Shaping an antibody Fv to a helical surface on a Sulfolobus protein

A helical surface that mixes greasy and charged side chains poses an awkward chemical problem: a binder must cover the nonpolar patches without stranding charges or polar groups away from water. The target here is a conserved protein from Sulfolobus acidocaldarius, or possibly one domain of it. Nothing below is measured; all structures and effects are predicted.

Target sequence: MSIDKDFLLIQDMILAKTSIEKALLHVNSRNEKTVYSWVQRELSGFFRKYSKNKDLANDIIKIQECISKEDYICLKQQLLSTKKKIEDQIDLLYKSMYRRAS

Starting Fv: VH: EVQLVQSGAEVKKPGESLKISCKGSGYSLTDYFIGWVRQMPGEGLEWLGIILFGTGETKYSPSFQGQVTISVDKSINTAYLHWSSLKASDTAMYFCARDIGYPLFPSSSKDWKAPWGQGTLVTVSS VL: EIQMTQSPSTLSASVGDRVTITCRASQSVVDQLAWYQQKPGKAPKLLIYKTSTLQSGVPSRFSASGSGTEFTLTISGLQPDDFATYYCQQYFSLPRAFGQGTKVEIK

A model of the two together, with the target as the first chain:
């Protein structure tokens, strides 16, 4: 695999992570009555793009459930968990590039 | 501490070949991307290309594609920038640096550094 | 490929001043933006990465912000040691790209 393809996958994961980070900014700055609509709008593209991704599909379902129930603590915890998973996937992409050398 | 130590200044004539080096000291470069940067006299920084040290896989700036070659010798922990035929317009300071994109940010909380070599001045004149 | 544009090219300021340098990207680099300081005859030194994260050992008078295509570096309380040229660099995509640099001159 060329480093061009590797970096395209990494860019994709950076975009996914940034969507989650922007949603967390809404969680930390909006009032409880409006936060859910802000997060839903922010993540609409992320939900569409990754809903069939085997690693993220369950996380998306959980985020959507927290929004539907208007559960602030659930939403914040699930967004942080999803961010961590995406960070771990980025780390794995870099590690896979280095394993090609061994 | 982690260092990148570059080879010394070069004075060459047009048409000559040249290979300048960038040696890792303190740690193996195997798990890093090493980038090369040009700075022409009195001008800014220009990115030339990158190499994944462990595999030798490269990506060049389109502006420099075909003009230079980036390579590694893993046995001596060294990256290279190589010209097969120098031009007067190749006169510049050349830096190697660990690419900042790795780790992308940290999955680790450790203090992280992005070292640069001290630079190699290349002068090409008739 | 992504082009980076800095402004101003040169600025003059007095010790104690607040100065701001702007960097614009031709397309989004998300938060993958770094700032470097370079003094004459030396290699560049990383100041800030991921838009706003200070590298270890960098004085707190340096700060930065931005996202997407517009980024700023701010020096609050300019010191004599801050005379240098500053570069932004995107590291979102390959090829990488630097801004053309901003020379900060101390009056």
């Amino acid at each position: 695999m060329s480093i061009d393809k590797d970096f395209l996958l990494i860019q994709d994961m950076i975009l996914a992570k940034t969507s989650i980070e922007k949603a967390l900014l809404h969680v930390n700055s909006r009032n409880e009555k409006t936060v859910y609509s802000w997060v839903q709008r922010e993540l609409s593209g992320f939900f569409r793009k990754y809903s069939k991704n085997k690693d993220l599909a369950n996380d998306i379902i959980k985020i959507q459930e927290c929004i539907s129930k208007e559960d602030y603590i659930c939403l914040k915890q699930q967004l942080l968990s999803t961010k961590k998973k995406i960070e771990d996937q980025i780390d794995l992409l870099y590690k896979s590039m280095y394993r090609r050398a061994s | 501490e982690v260092q990148l130590v570059q080879s010394g200044a070069e004075v060459k004539k047009p048409g000559e070949s040249l290979k300048i080096s960038c040696k890792g000291s303190g740690y193996s470069l195997t798990d890093y991307f090493i980038g090369w940067v040009r700075q022409m006299p009195g001008e800014g920084l220009e990115w030339l290309g990158i190499i994944l040290f462990g595999t030798g896989e490269t990506k060049y700036s389109p502006s420099f594609q075909g003009q230079v070659t980036i390579s590694v010798d893993k046995s001596i922990n060294t990256a290279y920038l190589h010209w097969s035929s120098l031009k007067a317009s190749d006169t510049a300071m050349y830096f190697c640096a660990r690419d900042i994109g790795y780790p992308l940010f940290p999955s680790s909380s450790k203090d992280w550094k992005a070292p640069w070599g001290q630079g190699t001045l290349v002068t090409v004149s008739s | 490929e992504i082009q980076m544009t800095q402004s101003p090219s040169t600025l003059s300021a007095s010790v104690g001043d607040r100065v701001t340098i702007t960097c614009r990207a031709s397309q989004s680099v998300v938060d993958q933006l770094a700032w470097y300081q370079q003094k004459p005859g030396k290699a560049p030194k990383l100041l800030i990465y991921k838009t706003s994260t200070l590298q270890s050992g960098v004085p707190s008078r340096f700060s930065a912000s931005g996202s997407g295509t517009e980024f700023t570096l701010t020096i609050s309380g300019l010191q004599p040691d801050d005379f240098a040229t500053y570069y932004c660099q995107q590291y979102f995509s390959l090829p990488r790209a630097f801004g053309q640099g901003t020379k900060v001159e101390i009056k």

Numbering runs sequentially along each chain, not by an antibody scheme. Binder residues are labelled VH or VL, and unlabelled ones are the target's.

In the starting model, VH Phe33 sits against Ile3, Phe7, Met97 and Tyr98, while VH Glu57 and VH Lys59 form salt bridges with Arg100 and Asp4. VL Phe92 lies across Gln11, Ile14 and Leu15, and VL Leu94 meets Phe7.

1. If VH Gly54Asn + VH Gly101Leu + VH Phe105Ala is made, the binder is predicted to bind about equally well. In CDR-H2, VH Asn54 gains a hydrogen bond to the Tyr98 backbone. In CDR-H3, VH Leu101 trades a backbone hydrogen bond to Tyr94 for packing on Phe7 and Tyr94, and VH 105 has no lasting contact either way. Gains and losses may cancel, and the starting design stays.

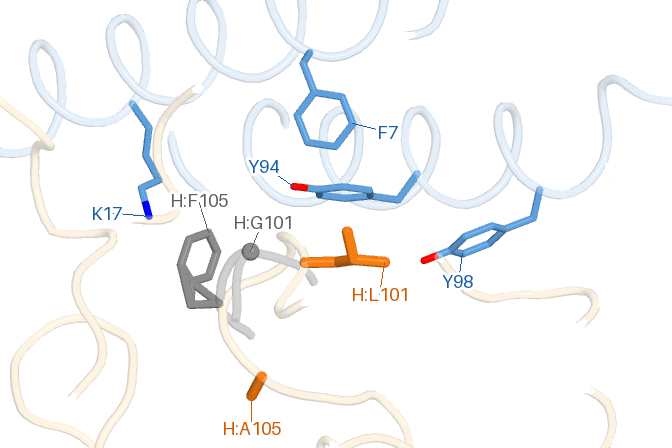
VH Gly101Leu + VH Phe105Ala near Phe7, Tyr94 and Tyr98, with old side chains gray, new ones orange and target residues blue. Throughout, dashed lines are the polar contacts of just the one model drawn; the text goes by what most predictions agree on, which may be fewer bonds.

2. VL Phe92Gly + VL Ser93Asn + VL Leu94Phe renders the binder far less potent in the prediction. This CDR-L3 rewrite yields no reliable complex, so the new contacts are unknown. Glycine removes the ring covering Gln11, Ile14 and Leu15, a plausible cost, though a bulkier neighbour for Phe7 could also matter.

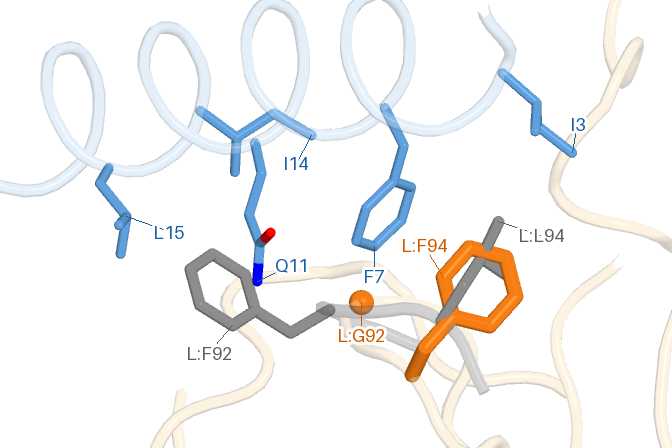
VL Phe92Gly + VL Leu94Phe with Phe7, Gln11, Ile14 and Leu15.

3. The VL Phe92Tyr + VL Arg96Gln variant shows greatly reduced predicted binding. Again the model cannot place the Fv with confidence. Tyrosine may bring an unwelcome hydroxyl toward Ile14 and Leu15. VL Arg96 only grazes Phe7, but could be supporting the loop.

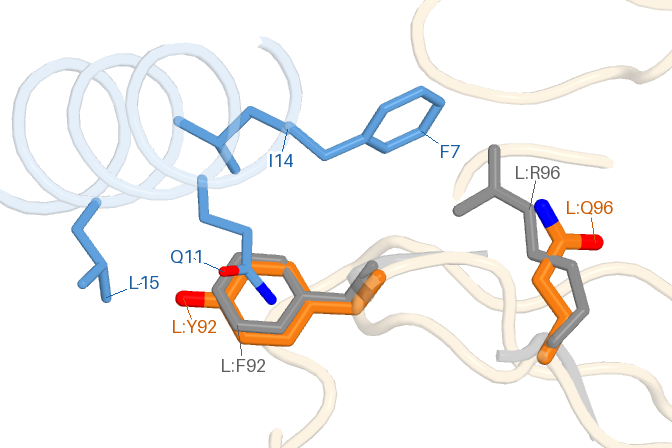
VL Phe92Tyr + VL Arg96Gln with Phe7, Gln11, Ile14 and Leu15.

4. Next comes VH Thr30Ala + VH Leu52Pro, which is computed to bind far more weakly than the best design so far. No dependable pose emerges. VH Thr30 merely brushes Tyr98, whereas VH Leu52 rests on Met97 and Tyr98. Proline would shorten that nonpolar reach and might distort CDR-H2.

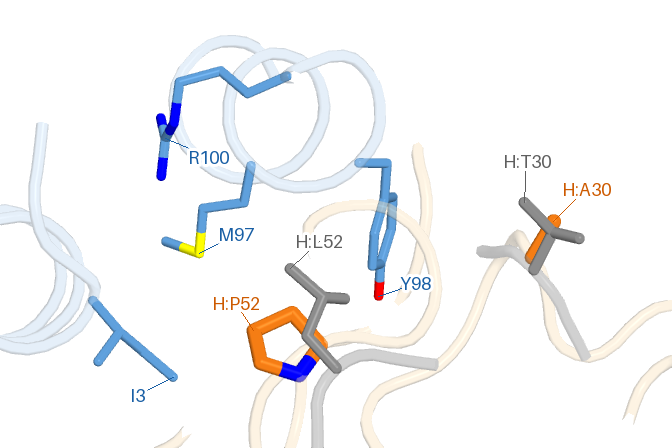
VH Thr30Ala + VH Leu52Pro with Met97, Tyr98 and Arg100.

5. With VH Thr30Val + VH Gly54Tyr introduced, predicted affinity falls. VH Val30 stays marginal to Tyr98, and VH Tyr54 packs on Ala101 and Ser102, where glycine scarcely reached. The added contact does not explain the loss; perhaps this turn prefers glycine's backbone freedom.

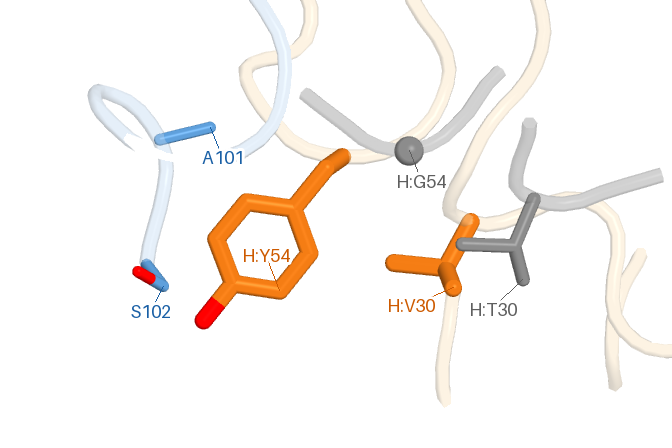
VH Thr30Val + VH Gly54Tyr with Ala101 and Ser102.

6. Introducing VH Phe33Trp + VL Gln32Phe sharply lowers the modelled affinity. The docking becomes uncertain. Both changes enlarge residues already in contact, VH Phe33 amid Ile3, Phe7, Met97 and Tyr98, and VL Gln32 against Ile14, so crowding is a reasonable guess.

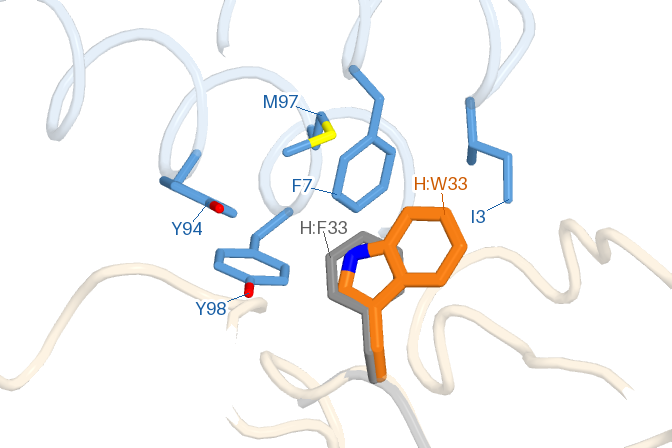
VH Phe33Trp, overlaid on the earlier design's pose, with Ile3, Phe7, Met97 and Tyr98.

7. If VH Asp31Ala + VH Tyr102Ile + VH Phe105Ala is made, the binder is expected to bind better. The pose shifts. VH Ile102 packs on Phe7, Tyr94 and Met97, where tyrosine lay on Tyr94 and Tyr98. VH Ala31 exchanges a backbone hydrogen bond to Tyr98 for packing, and VH Ala105 now reaches that ring too. VH Pro103 gains Tyr94, VH Leu52 moves from Tyr98 to Ala101, and VH Thr55 leaves Ala101. Compact nonpolar side chains seem to nest better among these aromatics, though no change earns the credit alone. All three carry forward.

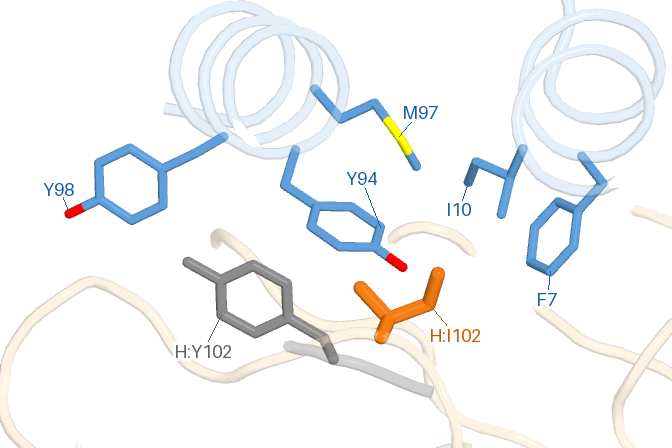
VH Tyr102Ile with Phe7, Tyr94, Met97 and Tyr98.

8. VH Glu57Lys + VL Phe92Ser renders the binder much less potent by prediction than design 7. There is no trustworthy pose to inspect. Lysine puts a positive charge where glutamate paired with Arg100, and serine offers little cover for Ile14 and Leu15. Either could be enough.

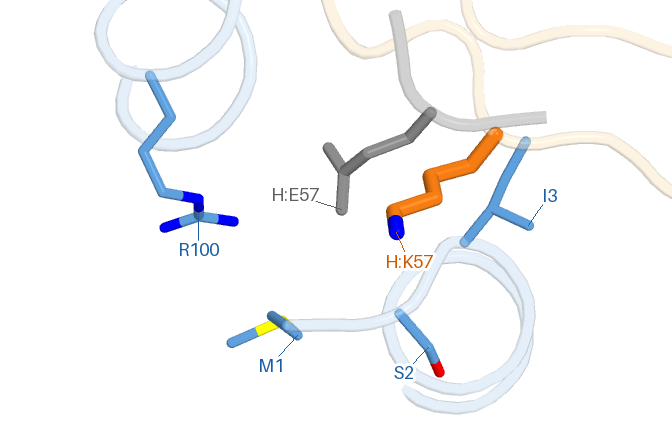
VH Glu57Lys with Met1, Ile3 and Arg100.

9. The VH Ile102Tyr + VL Arg96Leu variant shows much poorer computed binding. The complex is no longer well defined. Restoring tyrosine may disturb the fit against Phe7, Tyr94 and Met97, but the starting design docks with it, so losing VL Arg96 is also suspect.

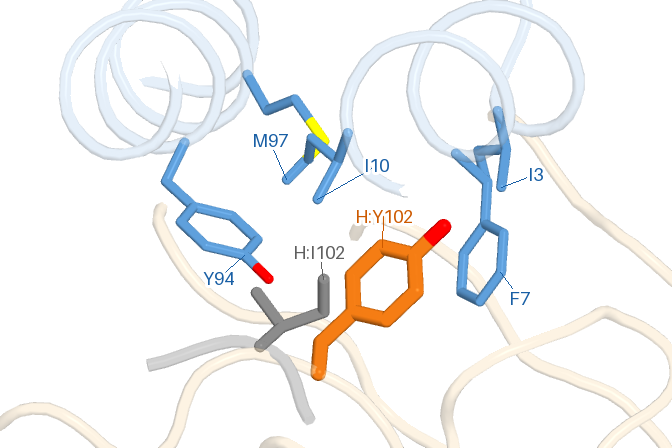
VH Ile102Tyr with Phe7, Tyr94 and Met97.

10. Take VH Ala31Pro + VH Gly54Arg + VL Ser93Gly: this binder is predicted to bind far more weakly than the best design so far. VH Pro31 keeps Tyr98, and VL Gly93 remains peripheral to Gln11. VH Arg54 packs on Tyr98 and hydrogen-bonds to its backbone, while VH Gly101 regains its bond to Tyr94. However, VH Leu52 loses Ile3 and Ala101, and VH Thr55 loses Arg100, suggesting that CDR-H2 seats less well.

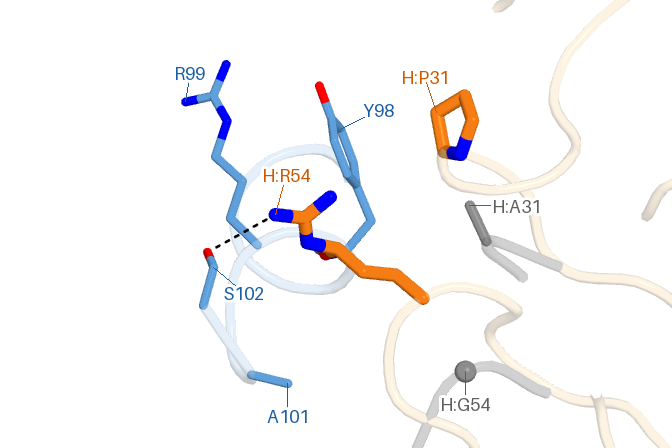
VH Ala31Pro + VH Gly54Arg with Tyr98, Arg99 and Ala101.

11. With VH Thr30Val + VH Phe33Met + VH Ile102Met introduced, the expected affinity drops. VH 30 remains marginal. Both methionines only skim residues that phenylalanine and isoleucine packed against, and neither holds Phe7. CDR-H2 rearranges, with VH Leu52 moving to Met97 and VH Glu57 hydrogen-bonding to the Ile3 backbone. Greasiness alone seems insufficient here; a ring or branched side chain probably supplies a firmer shape.

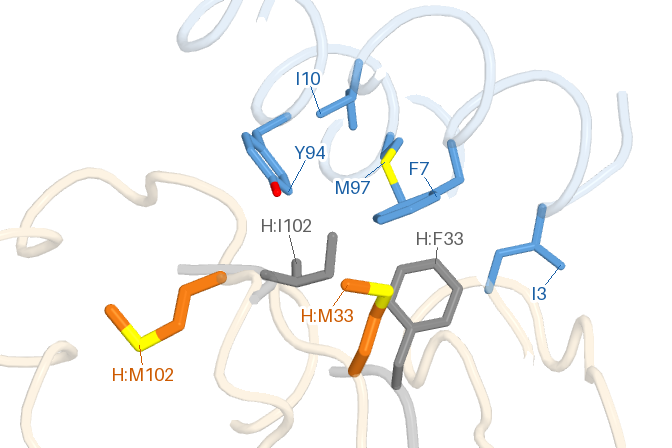
VH Phe33Met + VH Ile102Met with Ile3, Phe7, Tyr94 and Met97.

12. Introducing VH Glu57Tyr + VH Pro103Ile lowers predicted affinity. VH Tyr57 packs on Ile3 and Asp4 and hydrogen-bonds to Asp4, but the Arg100 salt bridge is gone. In the shifted pose, VH Lys59 stops packing on Ile3 and Asp4, VH Ile103 loses Tyr94, and VL Asp31 approaches the like-charged Glu21. The new hydrogen bond apparently cannot repay all this.

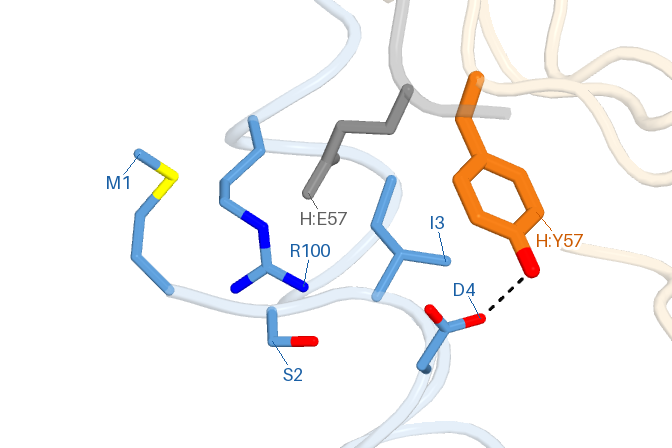
VH Glu57Tyr with Ile3, Asp4 and Arg100.

13. If VH Glu57Trp + VL Leu94Trp is made, the binder is predicted to bind far worse. VH Trp57 behaves like the tyrosine, engaging Ile3 and Asp4 while the Arg100 bridge and VH Lys59 packing disappear. VL Trp94 still meets Phe7 but finds no new partner. The repeated pattern suggests that an aromatic at VH 57 sacrifices an ion pair and displaces its neighbour.

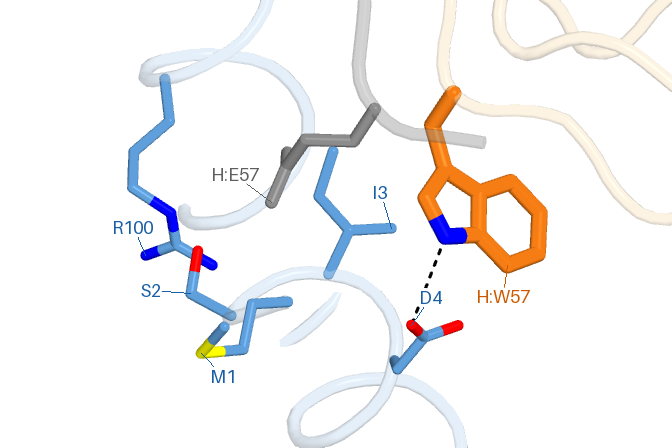
VH Glu57Trp with Ile3, Asp4 and Arg100.

14. VL Val30Ala + VL Phe92Leu renders the binder more potent in the prediction. VL Leu92 keeps Gln11, Ile14 and Leu15, while VL Ala30 in CDR-L1 keeps Thr18 and releases Ile14. VH Leu52 also lets go of Ile3. The contacts offer no clear reason for the gain, though smaller side chains may settle more comfortably against the helix. Both changes carry forward.

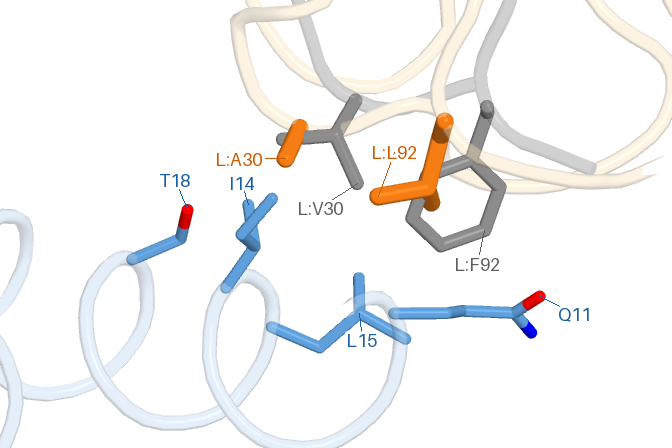
VL Val30Ala + VL Phe92Leu with Gln11, Ile14, Leu15 and Thr18.

15. The VH Gly54Met + VH Gly101Ile + VL Asp31Val variant shows far weaker modelled binding than design 14. No convincing pose is found, and none of the replaced residues had a firm contact. Filling two glycine positions may strain the loops, but design 1 accepts asparagine and leucine there, so glycine is not strictly required.

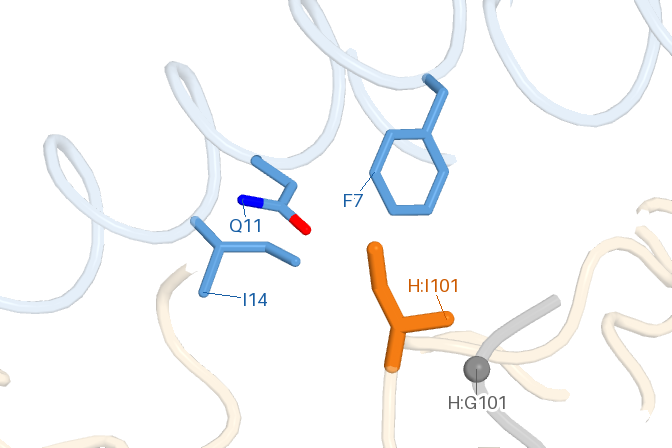
VH Gly101Ile with Phe7, Gln11 and Ile14.

16. Now consider VL Leu92Val + VL Ser93Asn, computed to bind more weakly than the best design so far. VL Val92 retains Gln11 but loses Ile14 and Leu15. VL Asn93 packs on Gln11 and VH Leu52 recovers Ile3, apparently without compensating. Valine is probably too short to span this nonpolar patch.

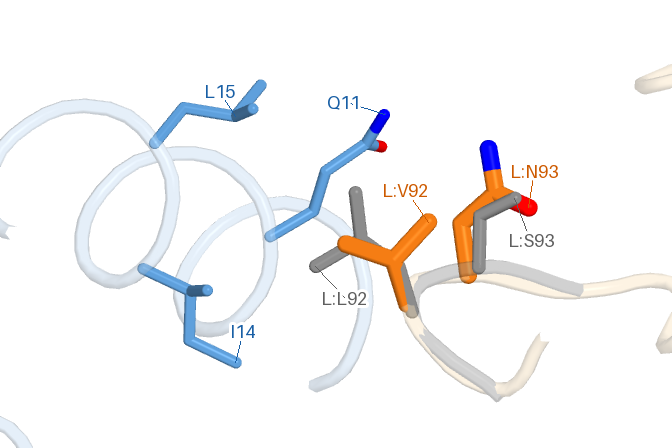
VL Leu92Val + VL Ser93Asn with Gln11, Ile14 and Leu15.

17. With VH Ala105Phe + VL Leu92Phe + VL Arg96Pro introduced, predicted affinity falls. VL Phe92 covers the same residues as leucine, and VH Phe105 finds Ile90, but VH Pro103 loses Tyr94 and VL Pro96 no longer brushes Phe7. VL Lys50 moves away from Lys17, which ought to help. Altered CDR3 shapes may be responsible, though the changes cannot be separated.

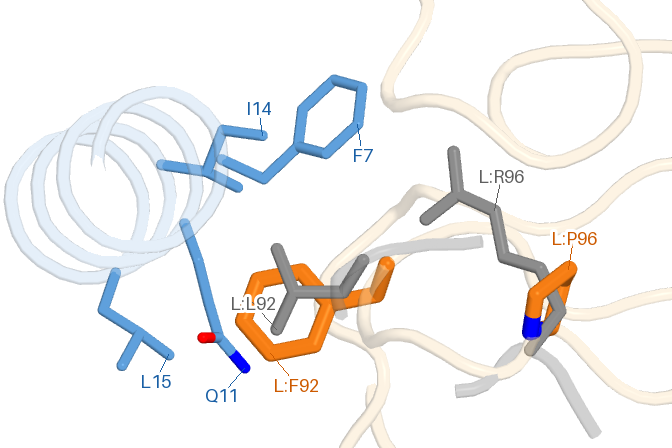
VL Leu92Phe + VL Arg96Pro with Phe7, Gln11, Ile14 and Leu15.

18. Introducing VH Gly54Tyr + VH Thr58Ile greatly lowers the expected affinity. As in design 5, VH Tyr54 packs on Ala101 and Ser102. VH Ile58, like threonine, hardly reaches Ile3. VH Gly101 hydrogen-bonds to Tyr94, while VH Lys59 slips off Ile3. These modest differences do not account for so large a fall.

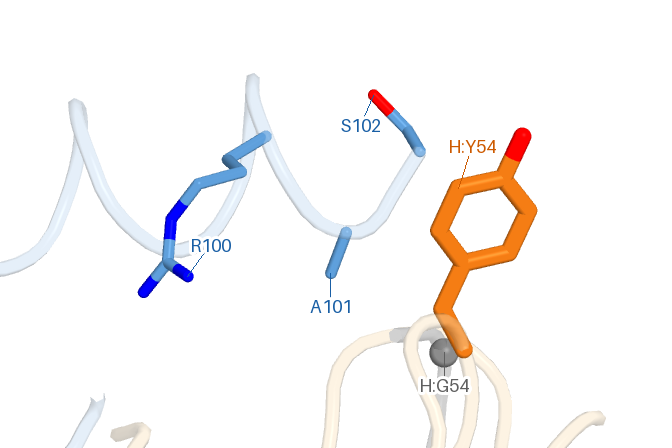
VH Gly54Tyr with Arg100, Ala101 and Ser102.

The best design overall is design 14, carrying VH Asp31Ala + VH Tyr102Ile + VH Phe105Ala + VL Val30Ala + VL Phe92Leu. It has a confidently modelled interface and is predicted to bind far better than the start.

Final Fv: VH: EVQLVQSGAEVKKPGESLKISCKGSGYSLTAYFIGWVRQMPGEGLEWLGIILFGTGETKYSPSFQGQVTISVDKSINTAYLHWSSLKASDTAMYFCARDIGIPLAPSSSKDWKAPWGQGTLVTVSS VL: EIQMTQSPSTLSASVGDRVTITCRASQSVADQLAWYQQKPGKAPKLLIYKTSTLQSGVPSRFSASGSGTEFTLTISGLQPDDFATYYCQQYLSLPRAFGQGTKVEIK

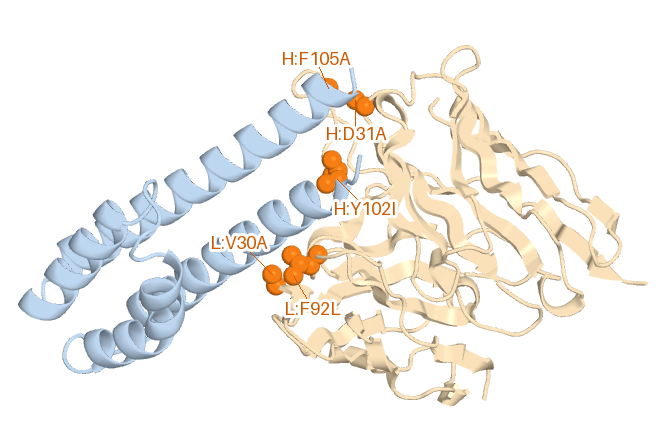
The whole final complex, with the target pale blue, the binder pale orange and side chains that differ from the start as orange spheres.

What does this target want? Every design combines changes, so preferences at single positions are inferences. The predictions favor well-fitted nonpolar side chains over added bulk. Around Ile3, Phe7, Tyr94 and Met97, that means phenylalanine at VH 33, isoleucine at VH 102, proline at VH 103 and leucine at VL 94. Along Gln11, Ile14, Leu15 and Thr18, they favor leucine at VL 92, long enough to span the patch, beside VL Gln32 and a small VL Ala30. Alanine suits VH 31 and VH 105 near Tyr98, and VH Leu52 and VH Thr55 cover Ala101.

The charged edge is best served by an acid at VH 57 for Arg100 and a base at VH 59 for Asp4. Like charges remain close, VH Glu57 to Asp6 and VL Lys50 to Lys17, with unknown cost. The predictions argue against large residues at VH 54, aromatics or lysine at VH 57, methionines at VH 33 and VH 102, and short or polar residues at VL 92. They also favor leaving VL Arg96 alone, since every design that replaces it fares worse, despite its slight contact with the target.